Interviewer: How does a nanobody cover exposed tryptophans while also satisfying the charged lysine and arginine beside them? That is the problem at this site on an Actinomycetes protein of peptidase inhibitor family I36.

The target is: MAATLAFAATPALASSGVKVSGWYDSCNGSSSPGCLYYSPNGTGGIYVSNKYISNLSGEEFVYGAGDGLPVRNNAASIGNNTTNCGSTTWVNINAGGDWNWTPSGRGGNLTSPGLRNNEASFDPKASCS

The starting nanobody is: QVQLAETGGGLVQPGGARTLSCAASESISSFVAMGWYRQAPGKPRELVAEISRDDSTIYGDSLKGRFTISRDNAANTVNLQMNNLAPEDTALYYCNAIRLLSRGGYEYWGQGTQVTVSS

Computed backbone of the complex, before any changes:
């Protein structure tokens, strides 16, 4: 059963990532370290988190466009409200597949191929220094 | 150990020009993006300009089109051309570089070079 030793099809150097940036962001003044926005440019409904979320299906945007809609596969922009961590979303649950990375204190539109409205997990503090 | 070294700062007259240069201890092609930030006393650090590996650029909102970022692969530097300088441009200017790895990214910062525009 040689096939049972195979891990995900992604090579050992792993999932592809893209850097996201575009503005300084404070997650609408929230104390939470990270956020996802329903609309581009850090606008619309917001979802904030202080922890890793392995499956965004159970999370909802609040306040503004998209209020009450699930976050999974509906985020158009991201905010990183940390001083020392990168924030990451993944296209699959459990931090799987392709990802974006947003440097501390910045936000940006999720416009790279496969990233907008295609996020399933989120870690506002995915990589800290 | 990545090190970034800024040069080109100093005193400049209003309306003047200046070029900042950031030299890296590793090939600048190894970073997905490099850029310049600045911080004036009592103010938050702000983006000035960023250039990605594919030569796309982003500029901070407050620059009014006066600054240009460029990459010099032969010199292994990223340069910031600043024109029509004003007292509001007085700040400590920092070089920044970003590397992506399999589990996320890392930022590297230089120590900064002071640009002072006499009023």
């Amino acid at each position: 059963m040689a096939a049972t030793l195979a891990f995900a099809a992604t090579p050992a150097l792993a999932s592809s990532g893209v850097k996201v940036s575009g503005w300084y962001d404070s997650c609408n003044g929230s104390s939470s370290p990270g956020c996802l926005y329903y609309s581009p440019n850090g606008t619309g409904g917001i979802y904030v988190s202080n922890k890793y979320i392995s499956n965004l299906s159970g999370e909802e945007f609040v306040y503004g466009a998209g209020d009450g809609l699930p976050v999974r596969n509906n985020a158009a922009s991201i905010g990183n409200n940390t001083t020392n961590c990168g924030s990451t979303t993944w296209v699959n649950i459990n931090a799987g597949g392709d990802w974006n990375w947003t440097p501390s204190g910045r936000g940006g539109n999720l416009t790279s191929p496969g990233l907008r409205n295609n996020e399933a997990s989120f870690d506002p503090k995915a990589s800290c220094s | 150990q990545v090190q970034l070294a800024e040069t080109g700062g100093g005193l400049v007259q209003p309306g003047g020009a200046r070029t900042l240069s950031c030299a890296a201890s590793e090939s600048i092609s190894s970073f997905v993006a490099m850029g310049w930030y600045r911080q004036a006393p009592g103010k938050p650090r702000e983006l000035v300009a960023e250039i990605s590996r594919d030569d796309s650029t982003i500029y901070g909102d407050s620059l009014k089109g006066r600054f240009t970022i460029s990459r010099d692969n032969a010199a292994n530097t990223v340069n910031l051309q600043m024109n029509n300088l004003a007292p509001e441009d007085t700040a400590l200017y920092y070089c920044n570089a970003i590397r992506l790895l399999s589990r996320g990214g890392y930022e590297y910062w230089g120590q900064g070079t002071q640009v002072t525009v006499s009023s």

Designer: All structures and binding effects here are predictions, not experimental findings. With each chain numbered sequentially, binder Glu50 in CDR2 starts out paired with target Lys19, and binder Glu107 in CDR3 with target Arg106. Binder Ile98 and Leu100, also in CDR3, lie against target Trp101.

Interviewer: Briefly, what do E50D, L101N and Y106D do to binding?

Designer: They are predicted to impair it severely, leaving no reliable pose. The shorter Asp50 may struggle to reach target Lys19, while the two CDR3 edits put polar groups near the target's tryptophans.

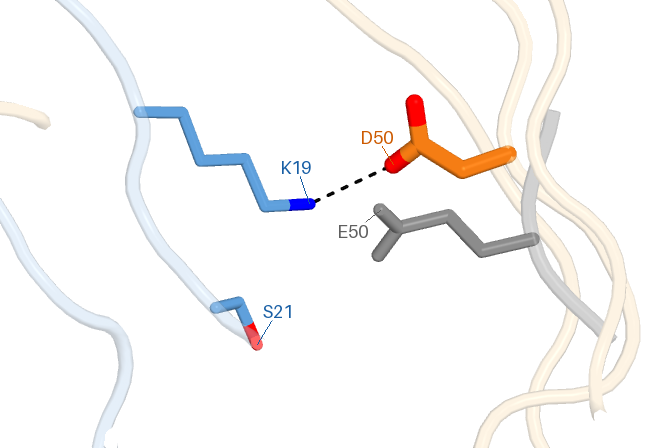
E50D near target Lys19 and Ser21, with the old side chain gray, the new one orange and target residues blue. Only one of the repeated predictions is pictured each time, with dashes for its possible hydrogen bonds; the text counts only contacts that most of the models share.

Interviewer: How would a mutant carrying R103Q, G104D, G105S and E107D fare?

Designer: Likely far worse than the start, with no convincing placement. Binder Gly105 originally hydrogen-bonds through its backbone to target Ser127. Replacing two glycines may restrict CDR3, and shortening Glu107 may strain its salt bridge.

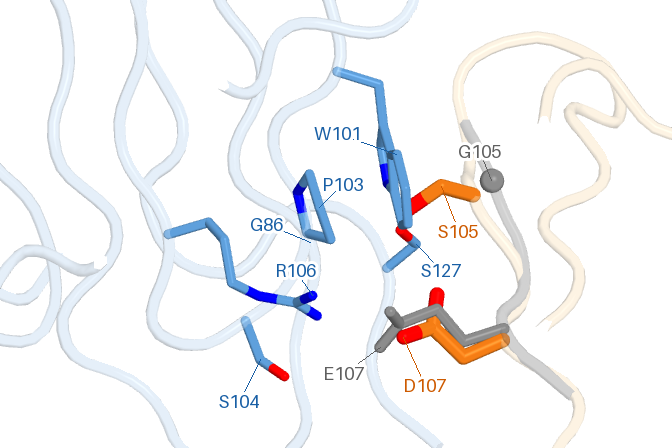
E107D and G105S laid onto the earlier pose, near target Pro103, Arg106 and Ser127.

Interviewer: How would you classify G104A with E107T?

Designer: As strongly affinity-reducing in the prediction, with an uncertain pose. Threonine cannot replace glutamate's charge opposite target Arg106, though alanine could also crowd the loop beside the target's tryptophans.

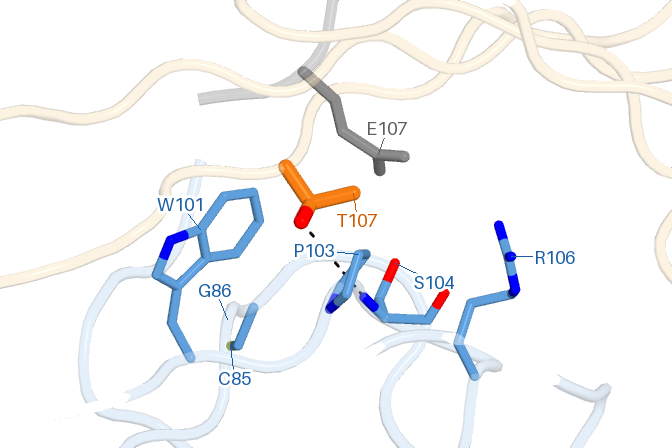
E107T with target Trp101, Pro103 and Arg106.

Interviewer: What consequence do I58Y and G105R have?

Designer: Predicted binding becomes much weaker, and no clear pose emerges. Binder Ile58 in CDR2 only grazes target Ser21, so I suspect the bulky arginine, which may disturb the backbone bond to target Ser127.

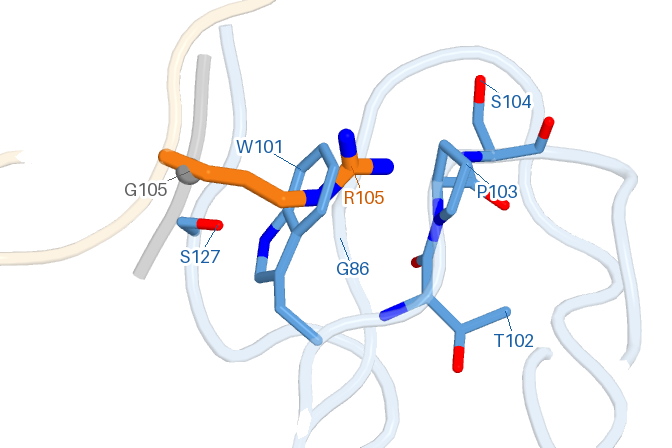
G105R laid onto the earlier pose, near target Gly86, Trp101 and Ser127.

Interviewer: What about A33I, L100N and G104D?

Designer: They sharply impair modelled binding, and the placement is unresolved. Binder Leu100 covers target Val18, Trp99 and Trp101, a greasy patch that asparagine probably suits poorly. Enlarging Ala33 in CDR1 might also crowd target Lys19.

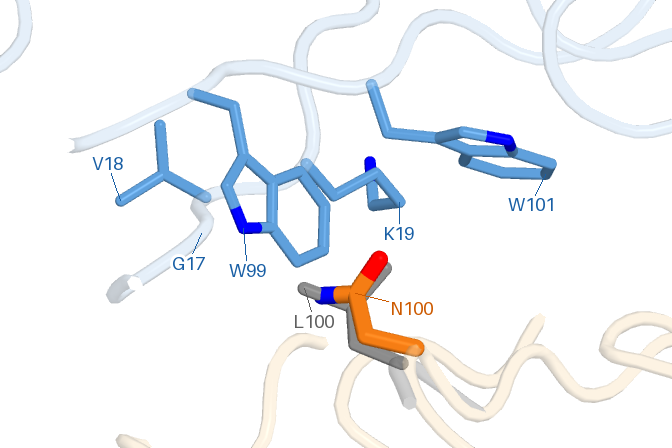
L100N laid onto the earlier pose, near target Val18, Trp99 and Trp101.

Interviewer: Were the binder to carry I98T, L101T and S102R, how would it fare?

Designer: Likely better, and this CDR3 mutant becomes the best design so far. Thr98 keeps isoleucine's contacts with target Lys19 and Trp101, gives up target Pro103, and adds a hydrogen bond to the lysine. Binder Asn96 also bonds to that lysine, although Gly105 loses its bond to target Ser127. The other two edited residues only brush target Trp99. A more polar setting for the lysine may explain the gain, but no edit is isolated. All three carry forward.

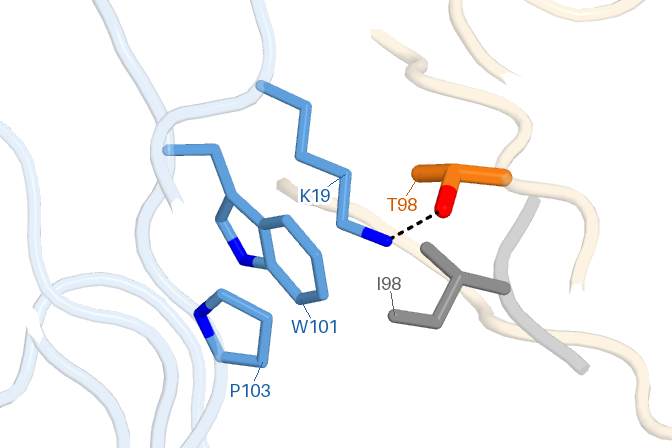
I98T with target Lys19, Trp101 and Pro103.

Interviewer: How do you class D54F, L100Y and R103Q?

Designer: As strongly affinity-reducing in the model, with no dependable pose. Binder Asp54 and Arg103 have only marginal contacts beforehand, whereas Leu100 nestles against target Gly17, Val18, Trp99 and Trp101. Tyrosine may be too large there.

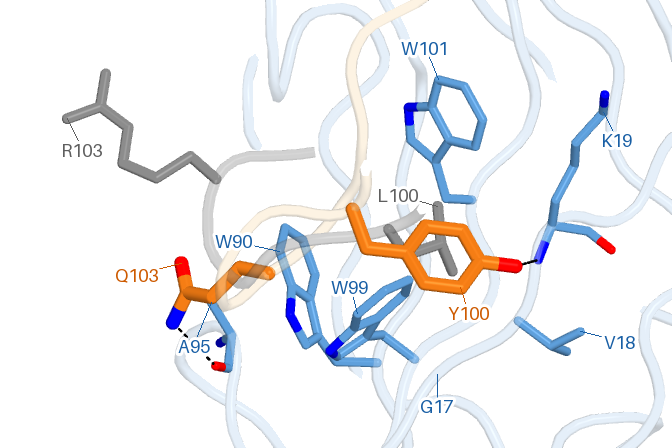
L100Y and R103Q with target Val18, Trp90, Trp99 and Trp101.

Interviewer: What follows from V32P and I58P?

Designer: Binding is expected to weaken. Both positions lose their light contacts, and the binder shifts. Its Arg103 reaches target Thr88 and Trp90, but its framework Tyr37 loses a hydrogen bond to target Arg106. The prolines may distort the backbone of CDR1 and CDR2.

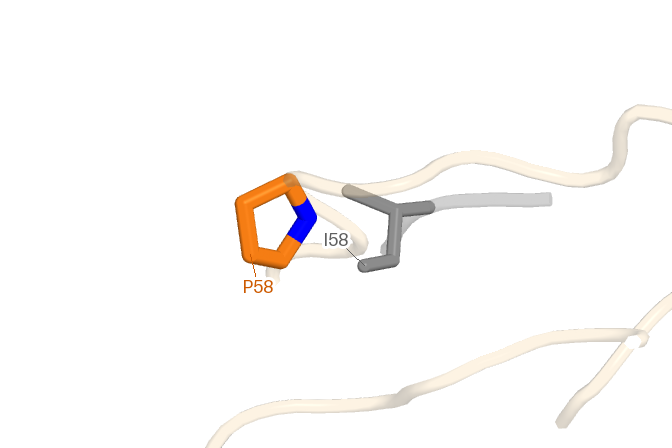
I58P, with the old binder laid onto the new pose and no target residue close enough to draw.

Interviewer: In brief, L100V, Y106R and E107L?

Designer: They greatly impair predicted binding, and no trustworthy pose remains. In the best design so far, Glu107 forms salt bridges with target Lys19 and Arg106. Removing that acid while adding an arginine probably suits those positive charges badly, and valine has less reach toward the target's tryptophans.

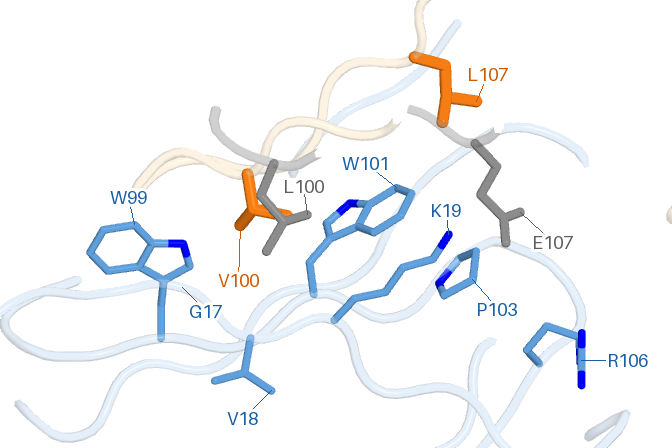
L100V and E107L with target Lys19, Trp99, Trp101 and Arg106.

Interviewer: How would A33I, D54G and S56A compare with the best design so far?

Designer: Likely far worse. Binder positions 33 and 54 lose faint contacts with target Lys19 and Pro113, and position 56 still has no lasting partner. The pose moves, giving binder Arg103 a salt bridge to target Asp123 but costing framework contacts with target Gly22 and Arg106. A new salt bridge evidently need not mean a net gain.

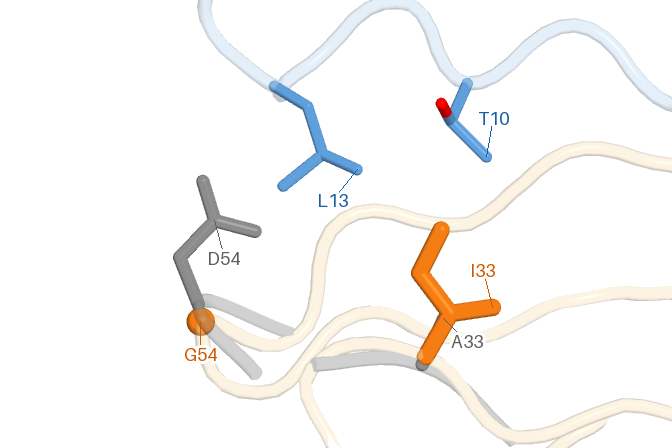
A33I and D54G, with the old binder laid onto the new pose, near target Thr10 and Leu13.

Interviewer: Where does the mutant with E50V and Y106W fall?

Designer: It is computed to be strongly affinity-reducing, without a settled pose. Binder Glu50 pairs with target Lys19 and hydrogen-bonds to target Ser21, and valine's side chain can do neither. The larger ring in CDR3 may contribute too.

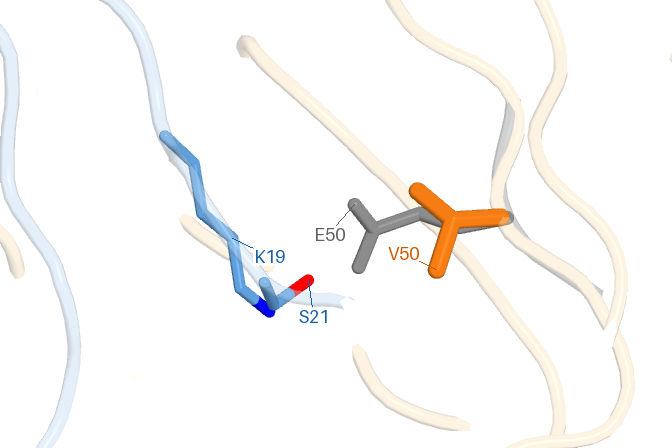
E50V laid onto the earlier pose, near target Lys19 and Ser21.

Interviewer: What effect do A33D, R53Q, I58K and Y106L have?

Designer: Predicted binding becomes stronger, so all four join the best design so far. Where binder Tyr106 only skims target Trp101, leucine settles against target Ser127, Cys128 and Ser129. The pose shifts, with binder Thr101 hydrogen-bonding to target Ser127 and binder Arg103 making a backbone bond to target Thr88, while some framework contacts go. Binder Asp33 only grazes target Lys19, and Gln53 and Lys58 have no stable partners. Leucine may help CDR3 seat differently, though it cannot take sole credit.

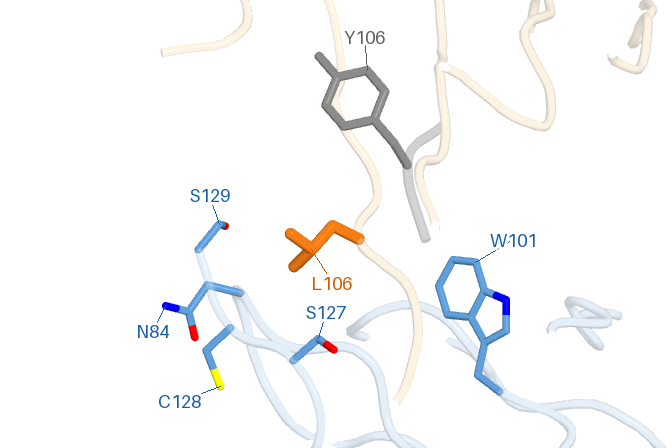
Y106L with target Trp101, Ser127, Cys128 and Ser129.

Interviewer: And K58I, L106Y and E107Q?

Designer: They badly impair modelled binding, leaving the placement doubtful. Two edits restore earlier residues, removing the leucine that rests on the target's C-terminal stretch. Glutamine keeps roughly glutamate's shape but lacks its charge, which probably matters opposite target Arg106.

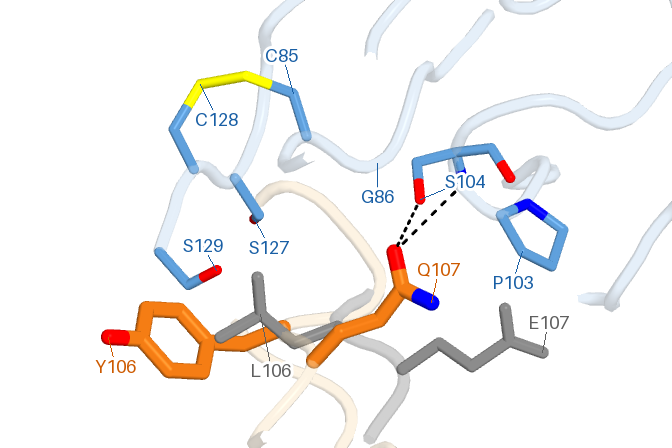
E107Q and L106Y with target Pro103, Ser127, Cys128 and Ser129.

Interviewer: How would the binder fare with R103Y and G105M?

Designer: Likely far worse, with no credible pose. Binder Arg103 now lies against target Trp90 and Ala126 and pairs with target Asp123. Tyrosine cannot supply that charge, and methionine may not fit where glycine passes the target's tryptophans.

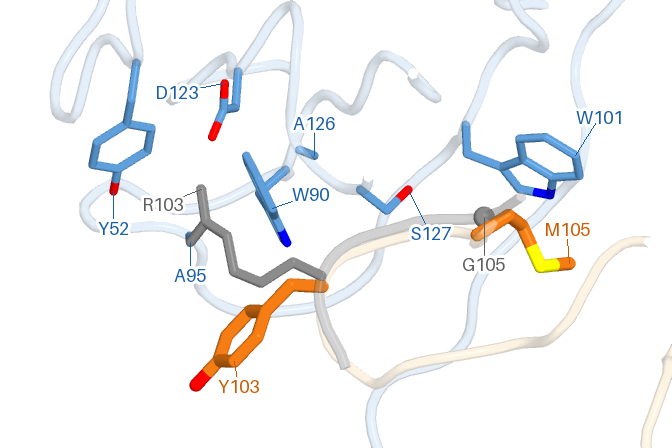
R103Y and G105M with target Trp90, Trp101, Asp123 and Ala126.

Interviewer: How would you classify L100F, R103L and L106N?

Designer: As strongly affinity-reducing, by prediction. Binder Leu103 keeps the backbone bond to target Thr88 but loses arginine's packing and salt bridge. Asn106 lets go of the target's C-terminal stretch, and Phe100 gains target Val18, Lys19 and Trp99 while leaving Trp101. The losses apparently outweigh both that packing and a new salt bridge from binder Asp33 to target Lys19.

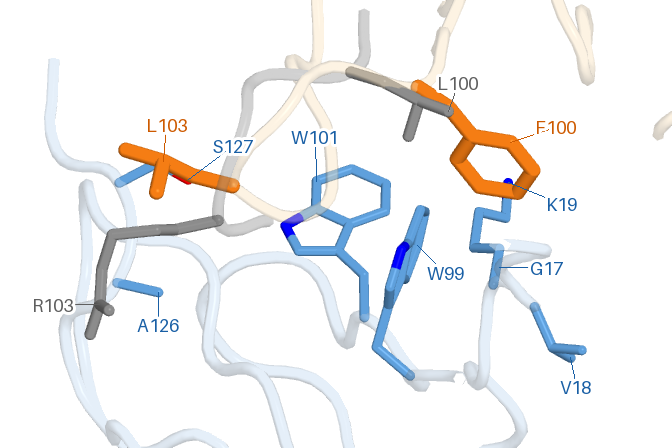
R103L and L100F with target Val18, Trp99, Trp101 and Ala126.

Interviewer: What consequence do V32T and D55G have?

Designer: Binding is predicted to strengthen, and both edits enter the best design so far. Neither position, in CDR1 and CDR2 respectively, holds a contact before or after. Elsewhere, binder Asp33 gains a salt bridge to target Lys19, and binder Leu100 meets target Trp99. The effect seems indirect, and the contacts do not reveal its cause.

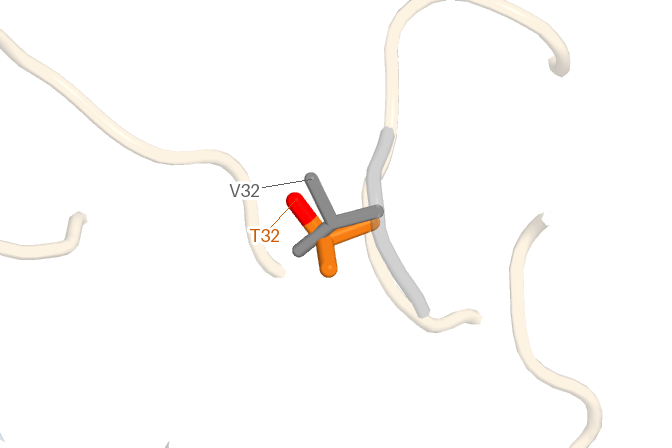
V32T, with no target residue close enough to draw.

Interviewer: Briefly, T32A, T101L, R102A and L106Y?

Designer: They are expected to impair binding greatly. Binder Leu101 loses threonine's hydrogen bond to target Ser127, while binder Tyr106 keeps only that serine of leucine's partners. Binder Ala32 stays out of contact and Ala102 gains backbone bonds to target Ser15 and Trp99, but binder Arg103 leaves target Trp90 and Asp123. The loop's contacts seem to depend on one another.

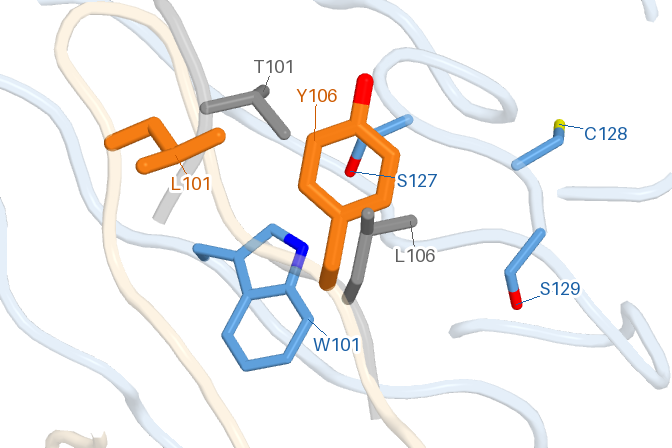
L106Y and T101L with target Trp101, Ser127, Cys128 and Ser129.

Interviewer: Which design is best overall?

Designer: The one carrying V32T, A33D, R53Q, D55G, I58K, I98T, L101T, S102R and Y106L. It is predicted to bind far better than the start, with a confidently modelled interface.

Its sequence is: QVQLAETGGGLVQPGGARTLSCAASESISSFTDMGWYRQAPGKPRELVAEISQDGSTKYGDSLKGRFTISRDNAANTVNLQMNNLAPEDTALYYCNATRLTRRGGLEYWGQGTQVTVSS

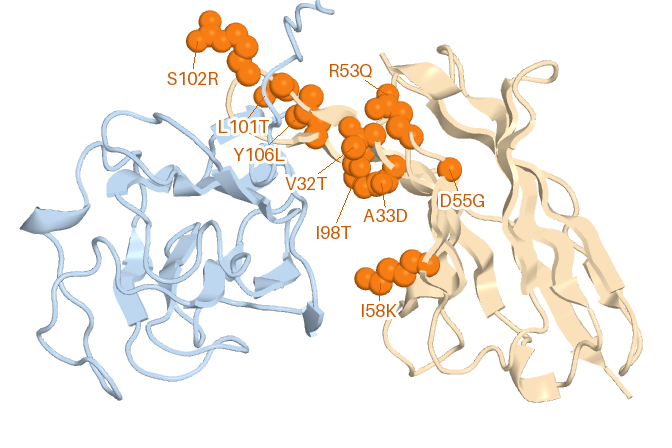
The whole final complex, with the target pale blue, the binder pale orange and side chains that differ from the start as orange spheres.

Interviewer: So what does this target want from a binder?

Designer: The predictions favor matched charges around a hydrophobic centre. That means acids at binder positions 33 and 50 for target Lys19, glutamate at 107 for target Arg106, and arginine at 103 to lie on target Trp90 and pair with target Asp123.

They also favor modestly sized side chains in CDR3: leucine at 100 against target Trp99 and Trp101, threonine at 98 beside target Trp101, threonine at 101 to hydrogen-bond with target Ser127, and leucine at 106 along the target's C-terminal residues.

They disfavor mutants that shorten or neutralize binder Glu50 or Glu107, replace its Leu100 or Arg103, add side chains at Gly104 or Gly105, or put prolines at 32 and 58. Because every mutant combines edits, each of these single-position preferences remains an inference.